# Designing a minibinder against a DUF3047 domain-containing protein

Target, a DUF3047 domain-containing protein: MNRRMAWLTVFIPLPLLAAPDLEFPPAEIIDWDREVFEGETAYRLVEMEDREAIHALCESSASALYLEQEIDLRETPIIEWSWRIRGSYGEDIDESSREGDDYPVRLYAISDGGWRRWQTRAVNWVWASGKDQGESWPSAYADQVKMVALQSGEEKAGQWVTERRNIREDFARFHDREIETIDAIGLMSDCDDLDTSNEAWFGGIRLLPAEADD

Starting minibinder: QEIPELTEEDKAELRDFFGDDFDFSDAGNPETQAAMAAFFLFLAFGKQTREDVRERLKAFLEERR

This is the structural model for those sequences.
């Protein structure tokens, strides 16, 4: 009988273990706040072969799932997520126009400027249809939002793709701003400007520390 | 809380966004701050324009009378 074994306490200080990831699995994301711009994209928690996912069914709609949470980019500047599309909207659309400003999947990092709300800025990572992979451009709606095509077209349609970005570096590059926090994360599947439909999926989202070789 | 001291750059940005007659005391007003937070979040999703934000703020301020 080893009654003394129950009294051992873990002596590892939280700061030594405190570079923890922030993790948002699909089961949490499905309960995020919703914002509706046109109709509602149907978001559901689904079980795919070996993972949970957010299923997005878009019918002439634009609506987002989002979380308002301050994230310290000095601790966790890396955002990592996965997504999958059924298909793109076609290579001839012009996403720099309002009429072509729809994406099968898009993810946002939002800096709200603190009390300077008029300084709100966003980086919007997208799976594009007409823009090339690696292109960036100001949103057709407002240049406070910078679009960045991480994927484009049909090449990887039907595949899970994992994306990894340094949020701090992307804000410096696309907004010429050094930021220490973001204030919201969002995702959307939209098809309202093209007046069409689509089907897509999101995996979980993680915020990670920078590694020495990142 | 207390209104932070606006820089000349802050004032220029507010006038550019909301027009030359923007009352700077509104920038620090807590109810106006909450409304601006919501309106700028909408803009950040890339489905609203600067003019949409101006119109929403104008309507908000008019309702307060």
């Amino acid at each position: 009988m080893n009654r003394r074994m129950a009294w051992l306490t873990v002596f590892i200080p939280l700061p030594l273990l405190a570079a923890p990831d922030l993790e948002f699995p699909p089961a949490e994301i499905i309960d995020w706040d919703r914002e509706v711009f046109e109709g509602e994209t149907a978001y559901r928690l689904v079980e795919m072969e070996d993972r949970e996912a957010i299923h997005a069914l878009c019918e002439s709609s634009a609506s987002a799932l989002y979380l308002e949470q301050e994230i310290d980019l000095r601790e966790t500047p890396i955002i990592e997520w996965s997504w999958r599309i059924r298909g793109s909207y076609g290579e001839d659309i012009d996403e720099s126009s309002r009429e072509g400003d729809d994406y099968p999947v898009r993810l946002y990092a939002i800096s709200d400027g603190g009390w300077r709300r008029w300084q709100t800025r966003a980086v919007n990572w997208v799976w594009a249809s007409g823009k090339d992979q690696g292109e960036s451009w100001p949103s057709a709606y407002a240049d406070q939002v910078k679009m960045v095509a991480l994927q484009s077209g049909e090449e990887k349609a039907g595949q899970w793709v994992t994306e990894r970005r340094n949020i701090r570096e992307d804000f410096a590059r696309f907004h010429d701003r050094e930021i220490e926090t973001i204030d919201a994360i969002g995702l959307m599947s939209d098809c309202d400007d093209l007046d069409t439909s689509n089907e897509a999926w999101f995996g979980g989202i993680r915020l990670l520390p920078a590694e020495a070789d990142d | 809380q207390e209104i932070p001291e606006l820089t000349e750059e802050d004032k220029a940005e507010l006038r550019d966004f909301f027009g030359d007659d923007f009352d700077f005391s509104d920038a620090g007003n807590p109810e106006t701050q909450a409304a601006m937070a919501a309106f700028f979040l909408f803009l950040a999703f890339g489905k609203q324009t600067r003019e949409d934000v101006r119109e929403r703020l104008k309507a908000f301020l008019e309702e307060r009378r």

All structures and binding changes described here were computed by a prediction model, not measured.

## E13Q and F40N

The candidate carrying E13Q and F40N was predicted to bind far more weakly than the starting design, which remained the template, the best design so far. In binder helix 1, Q13 kept the hydrogen bonds to target W118 and Q119. In helix 3, F40 had lain against target R117, W118 and T120, whereas N40 touched T120 and hydrogen-bonded to the R117 backbone. That bond was probably poor compensation for a large nonpolar ring.

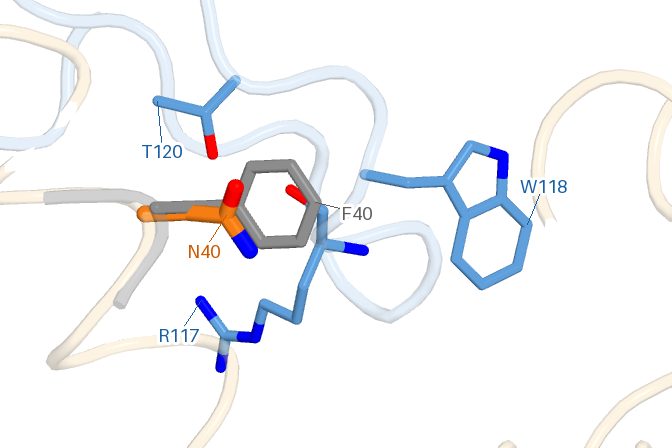
F40N near target R117, W118 and T120, with the old side chain gray, the new one orange and target residues blue. Only one of the repeated predictions is pictured each time, with dashes for its possible hydrogen bonds; the description keeps to bonds found in a majority of the models.

## D10S, Q33N, A44L and R50M

With D10S, Q33N, A44L and R50M, predicted affinity decreased sharply. Serine in binder helix 1 could not maintain D10's salt bridge to target R116, and N33 in helix 3 lost the hydrogen bond to the target's W115 backbone. L44 reached beyond target I110 to T120 and R121, while M50 still touched Q144. Lost polar contacts or crowding by leucine could have been responsible.

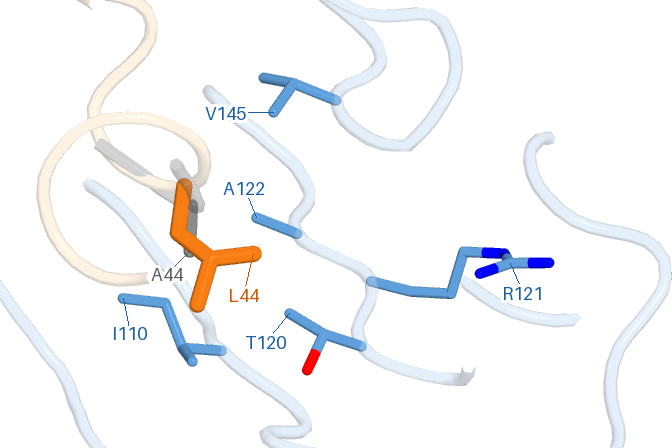
A44L beside target I110, T120 and R121.

## L6R, L14M, G46Y and T49F

Combining L6R, L14M, G46Y and T49F put the candidate far behind in the prediction. The model could not place it reliably, so its contacts offered no explanation. In the template, binder L6 and L14 had rested on target W118, while loop residues G46 and T49 lay near target Y141, where two added rings may have been hard to accommodate.

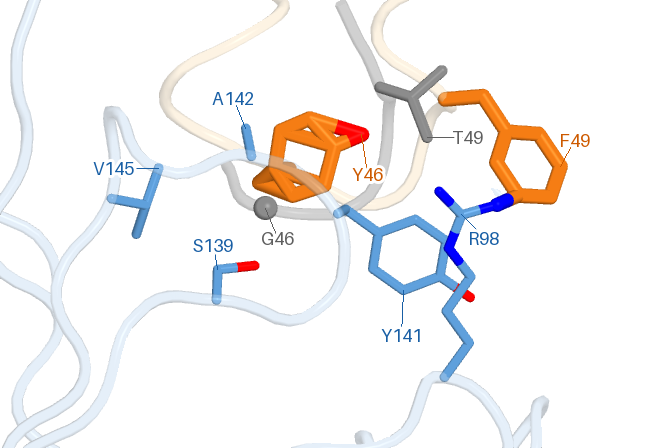
G46Y and T49F near target S139, Y141 and V145.

## L43T and K47N

The modelled interaction got much weaker with L43T and K47N. From the binder loop after helix 3, K47 had formed salt bridges with target D102, D190, D192 and D193. The short, neutral asparagine lost them all and only grazed Y141, while T43 gave up contact with target Q144. Leaving the acidic cluster without a positive partner was the likelier cause.

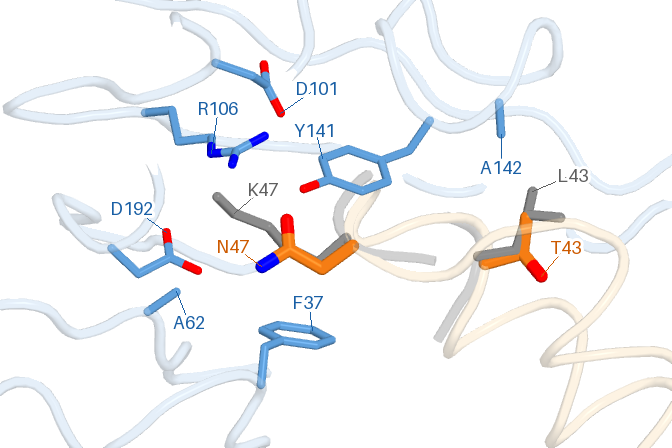
K47N and L43T near target D101, Y141, A142 and D192.

## F17H, A37L, L43E and R50H

The candidate with F17H, A37L, L43E and R50H ranked lower. Binder H17 remained marginal to the interface, and L37 added a contact with target D112. However, E43 in helix 3 and H50 in helix 4 both loosened their hold on target Q144, and binder K47 and T49 slipped off target Y141. Poorer packing along this edge may have outweighed the gain.

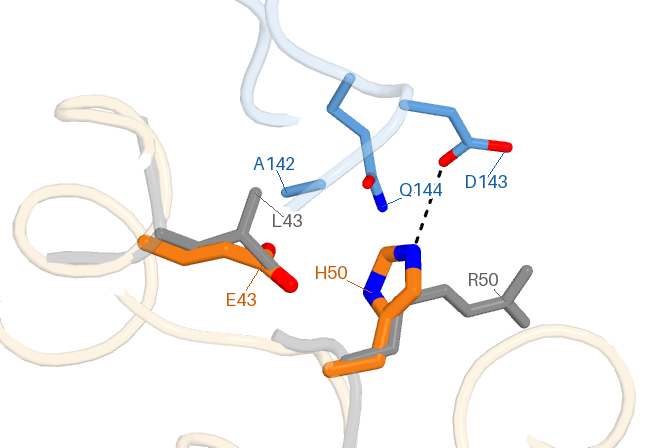
L43E and R50H beside target A142, D143 and Q144.

## L6I, L14V, L43P and K47E

Predicted affinity fell steeply with L6I, L14V, L43P and K47E, and no dependable binding arrangement emerged. Chemistry suggested two liabilities: glutamate would bring negative charge to the target aspartates that lysine had paired with, and proline could distort binder helix 3.

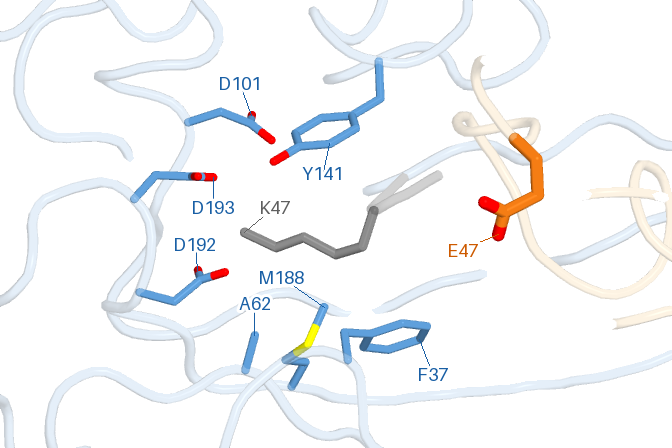
K47E, superimposed on the template's pose, near target D101, D192 and D193.

## Q33L, F40Q, L41M and F45V

Four mutations in binder helix 3, Q33L, F40Q, L41M and F45V, left the candidate ranked far lower. F45 had spanned target F37, A64, Y66, Y108 and I110; the smaller valine kept F37 and Y108 and shifted toward M188. L33 left target W115, Q40 only brushed R117, and M41 retained just Y66. The helix appeared to have lost much of its nonpolar footing.

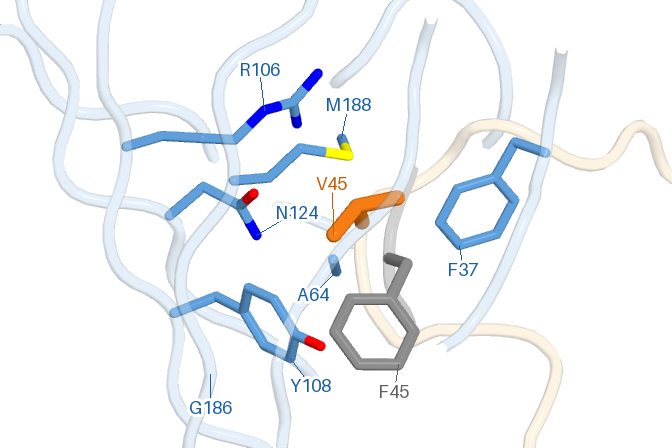
F45V among target F37, A64, Y108 and M188.

## L6H, D10T, L14Q and K47Y

With L6H, D10T, L14Q and K47Y, the binder was predicted to bind more weakly. Y47 lay against target F37 and M188 and hydrogen-bonded to D190 and D192, but supplied no positive charge. T10 likewise lost the salt bridge to target R116, while H6 and Q14 put more polar groups against W118. Tyrosine's hydrogen bonds may have partly replaced lysine's interactions.

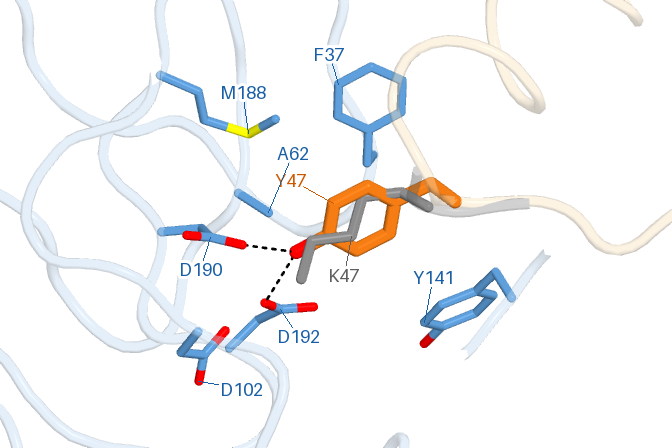
K47Y near target F37, M188, D190 and D192.

## F17L, F40N, L41I and L43F

The set F17L, F40N, L41I and L43F came out far behind in the prediction. Binder L17 gained contact with target W118, and F43 preserved the packing on A142 and Q144. However, N40 again traded ring packing for a hydrogen bond to the target's R117 backbone, and I41 largely withdrew from target Y66, E68 and I110. These neighboring losses in helix 3 probably dominated.

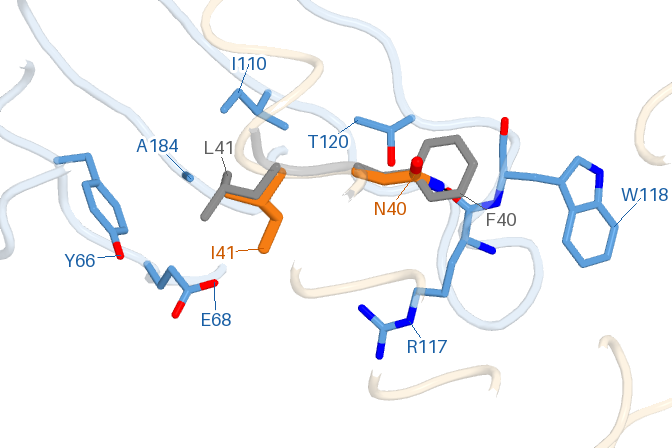
F40N and L41I near target Y66, I110, R117 and W118.

## A27V and F45M

Predicted affinity increased with A27V and F45M, and this candidate became the template. V27 in binder helix 2, like the alanine, scarcely reached target W118. M45 kept target F37, Y66 and Y108 and added E35, but lost A64, I110 and the backbone hydrogen bond to Y108. A long, flexible nonpolar chain apparently suited this site, although the contacts did not explain the gain.

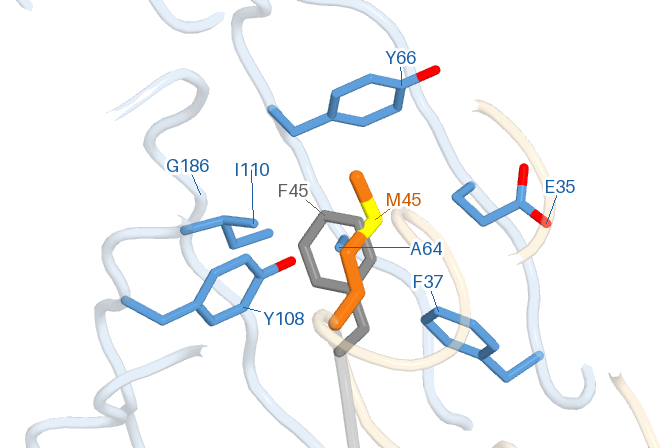
F45M among target E35, F37, Y66 and Y108.

## A37G and F40M

A37G and F40M left predicted affinity essentially unchanged, and neither was carried forward. Both mutations, in binder helix 3, reduced contact with target R117, but M40 still covered W118 and T120. Nonpolar bulk therefore seemed more important at position 40 than an aromatic ring.

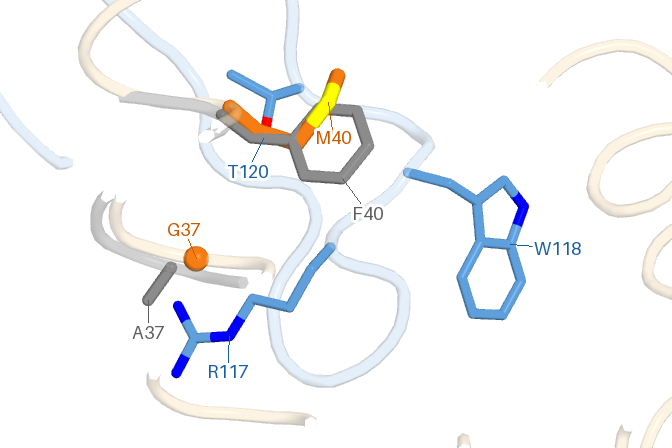
F40M and A37G beside target R117, W118 and T120.

## E13G, L14M, V27N and R50Q

The modelled interaction got weaker with E13G, L14M, V27N and R50Q. Binder Q50 gained a hydrogen bond to target Q144, and M14 stayed on W118. But G13 lost the hydrogen bonds to target W118 and Q119, N27 made no lasting contact, and binder Q33 came away from target W115. Glycine may also have destabilized helix 1.

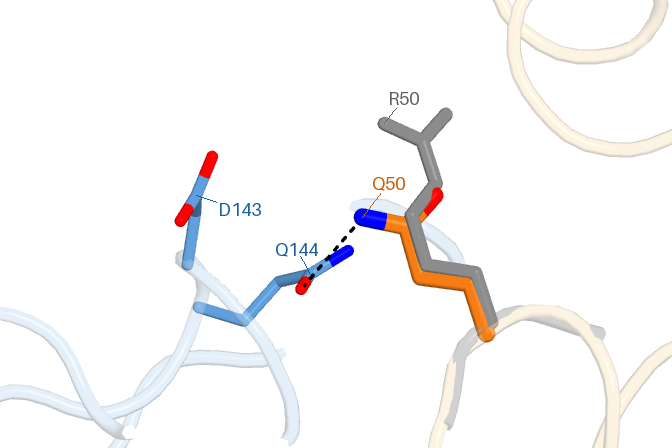
R50Q next to target D143 and Q144.

## E13Q, G28R, F42D and M45F

The candidate bearing E13Q, G28R, F42D and M45F was predicted to bind more tightly and became the template. The restored F45 regained target A64, I110 and the backbone hydrogen bond to Y108. Binder Q13 preserved its hydrogen bonds, and R28 in helix 2 stayed clear of the target. D42 touched target F37 and E35, despite sharing the latter's charge. Fuller packing at position 45 may have helped, but no mutation was tested alone.

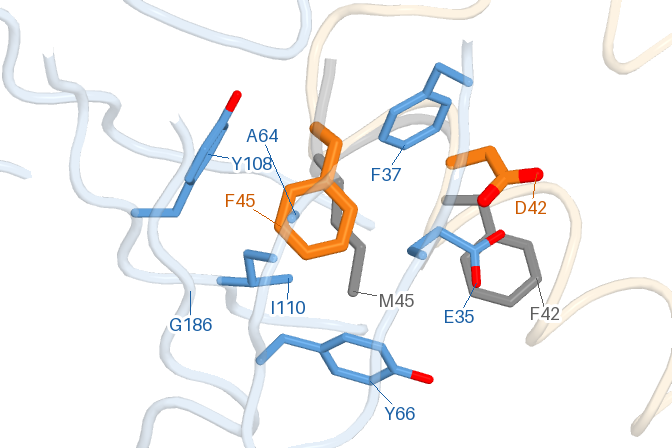
M45F and F42D near target E35, F37, Y108 and I110.

## I3T, M36L, L41F and G46L

With I3T, M36L, L41F and G46L, the candidate ranked lower. Binder T3 stayed on target W115, F41 extended from Y66 to E68, I110 and A184, and L46 reached E35. Meanwhile, L36 retreated from target R117 and W118, and binder Q33 and F40 lost target W115 and T120, respectively. The added bulk may have shifted helix 3 away from that target loop.

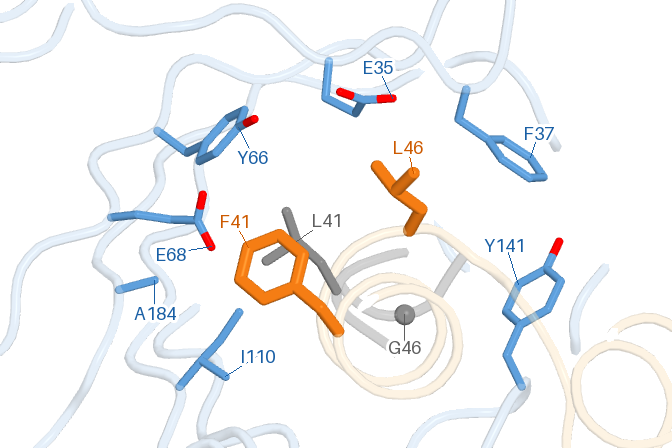
L41F and G46L near target E35, Y66, E68 and I110.

## A37Y, F40Q, L41M and Q48M

A37Y, F40Q, L41M and Q48M produced a large decrease in predicted affinity. Binder Y37 hydrogen-bonded to target E68, M41 moved from Y66 to I110, and M48 remained peripheral. Q40 lost target W118, as did binder M36. Once more, a polar amide at position 40 seemed a poor match for the tryptophan.

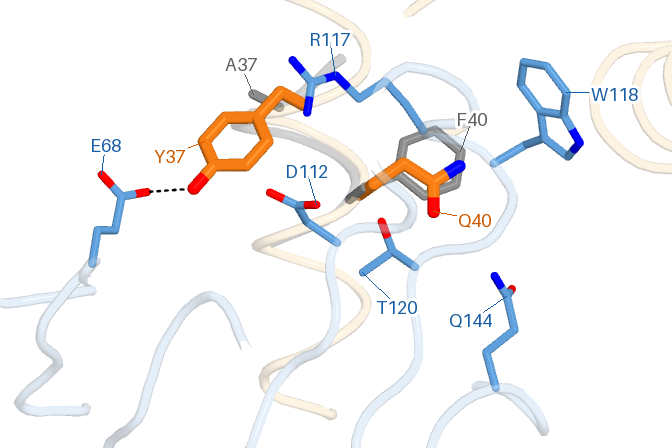
F40Q and A37Y near target E68, R117, W118 and T120.

## D10E, F45V, K47M and R50H

The binder was predicted to bind much more weakly after D10E, F45V, K47M and R50H. E10 preserved the salt bridge to target R116, and H50 hydrogen-bonded to Q144. V45, however, touched only target F37 and Y108. M47 retained lysine's packing on target F37 and M188 but none of its salt bridges, suggesting that chain length could not substitute for charge.

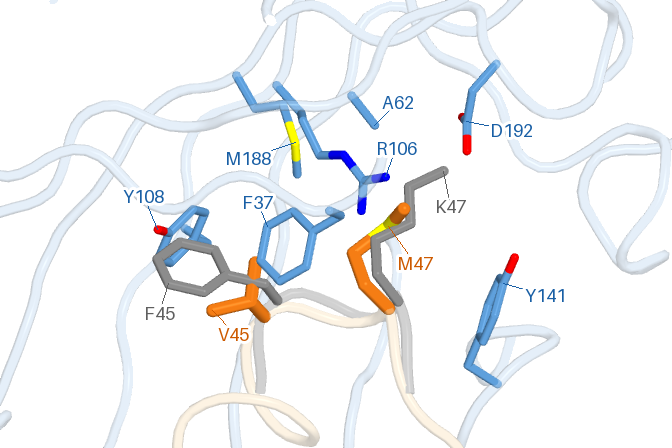
K47M and F45V among target F37, Y108, M188 and D192.

## L6P, Q33N, Q48I and R50P

The candidate with L6P, Q33N, Q48I and R50P came out ahead in the prediction and became the template. P6, in the binder's first loop, stayed on target W115. N33 kept the hydrogen bond to the W115 backbone and added one to target R117. I48 made little contact, while P50 moved from target Q144 to A142. The extra bond may have helped, though Q33N had not formed it in an earlier candidate; the prolines may also have stiffened the binder.

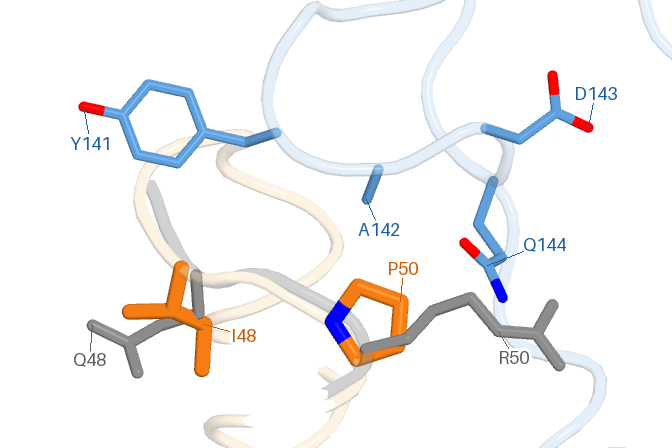
R50P and Q48I near target Y141, A142 and Q144.

## V27M, F40Y, L41A and F45Y

With V27M, F40Y, L41A and F45Y, the modelled interaction got far weaker. Binder M27 and Y40 kept their predecessors' contacts, but A41 no longer reached target Y66 or I110. Y45 lost target A64 and the backbone hydrogen bond to Y108. A gap at position 41, or hydroxyl groups in largely nonpolar sites, could have explained the decline.

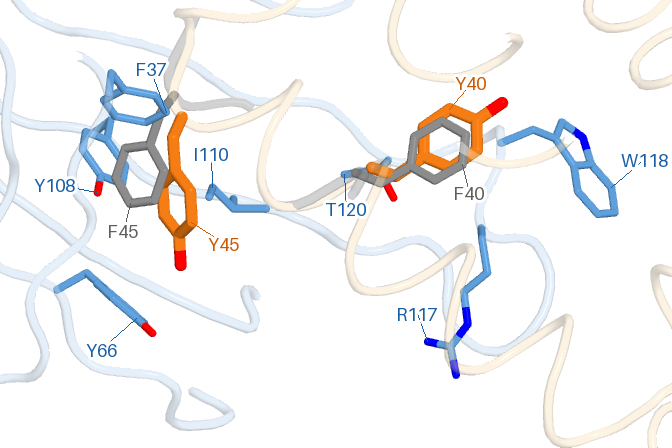
F45Y and F40Y near target Y66, Y108, R117 and W118.

## The final design

The best design carried L6P, E13Q, A27V, G28R, Q33N, F42D, Q48I and R50P. It ranked far higher than the start, with a confidently predicted interface.

Final sequence: QEIPEPTEEDKAQLRDFFGDDFDFSDVRNPETNAAMAAFFLDLAFGKITPEDVRERLKAFLEERR

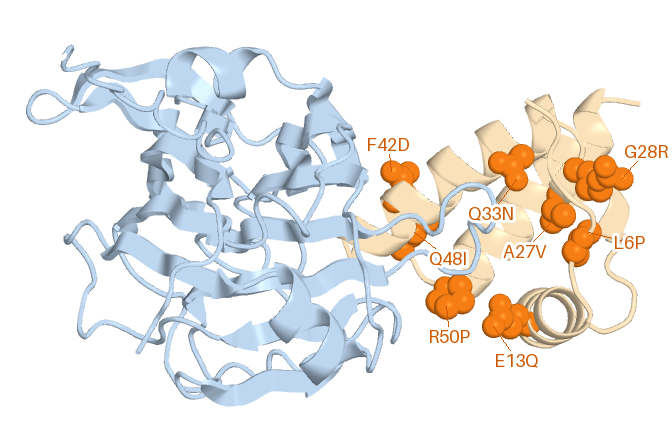
The final complex, with the target pale blue, the binder pale orange and side chains that differ from the start as orange spheres.

## What the target wants from a binder

The predictions favored a positive charge at binder position 47, where lysine met target D102, D190, D192 and D193. They also favored nonpolar packing from helix 3: phenylalanine or methionine at 45 against target F37, Y66 and Y108, the same choice at 40 against W118 and T120, and leucine at 41 beside Y66 and I110.

Around the target's W115 to Q119 loop, the favored binders offered an acid at 10 for R116, glutamate or glutamine at 13 for W118 and Q119, and an amide at 33 for the W115 backbone. Positions 6, 42, 48 and 50 tolerated substantial changes.

The predictions argued against neutral or acidic residues at 47, polar amides at 40, valine at 45, alanine at 41 and bulky replacements for G46. Because mutations were always tested in groups, these preferences remained inferences, firmest where they recurred across candidates.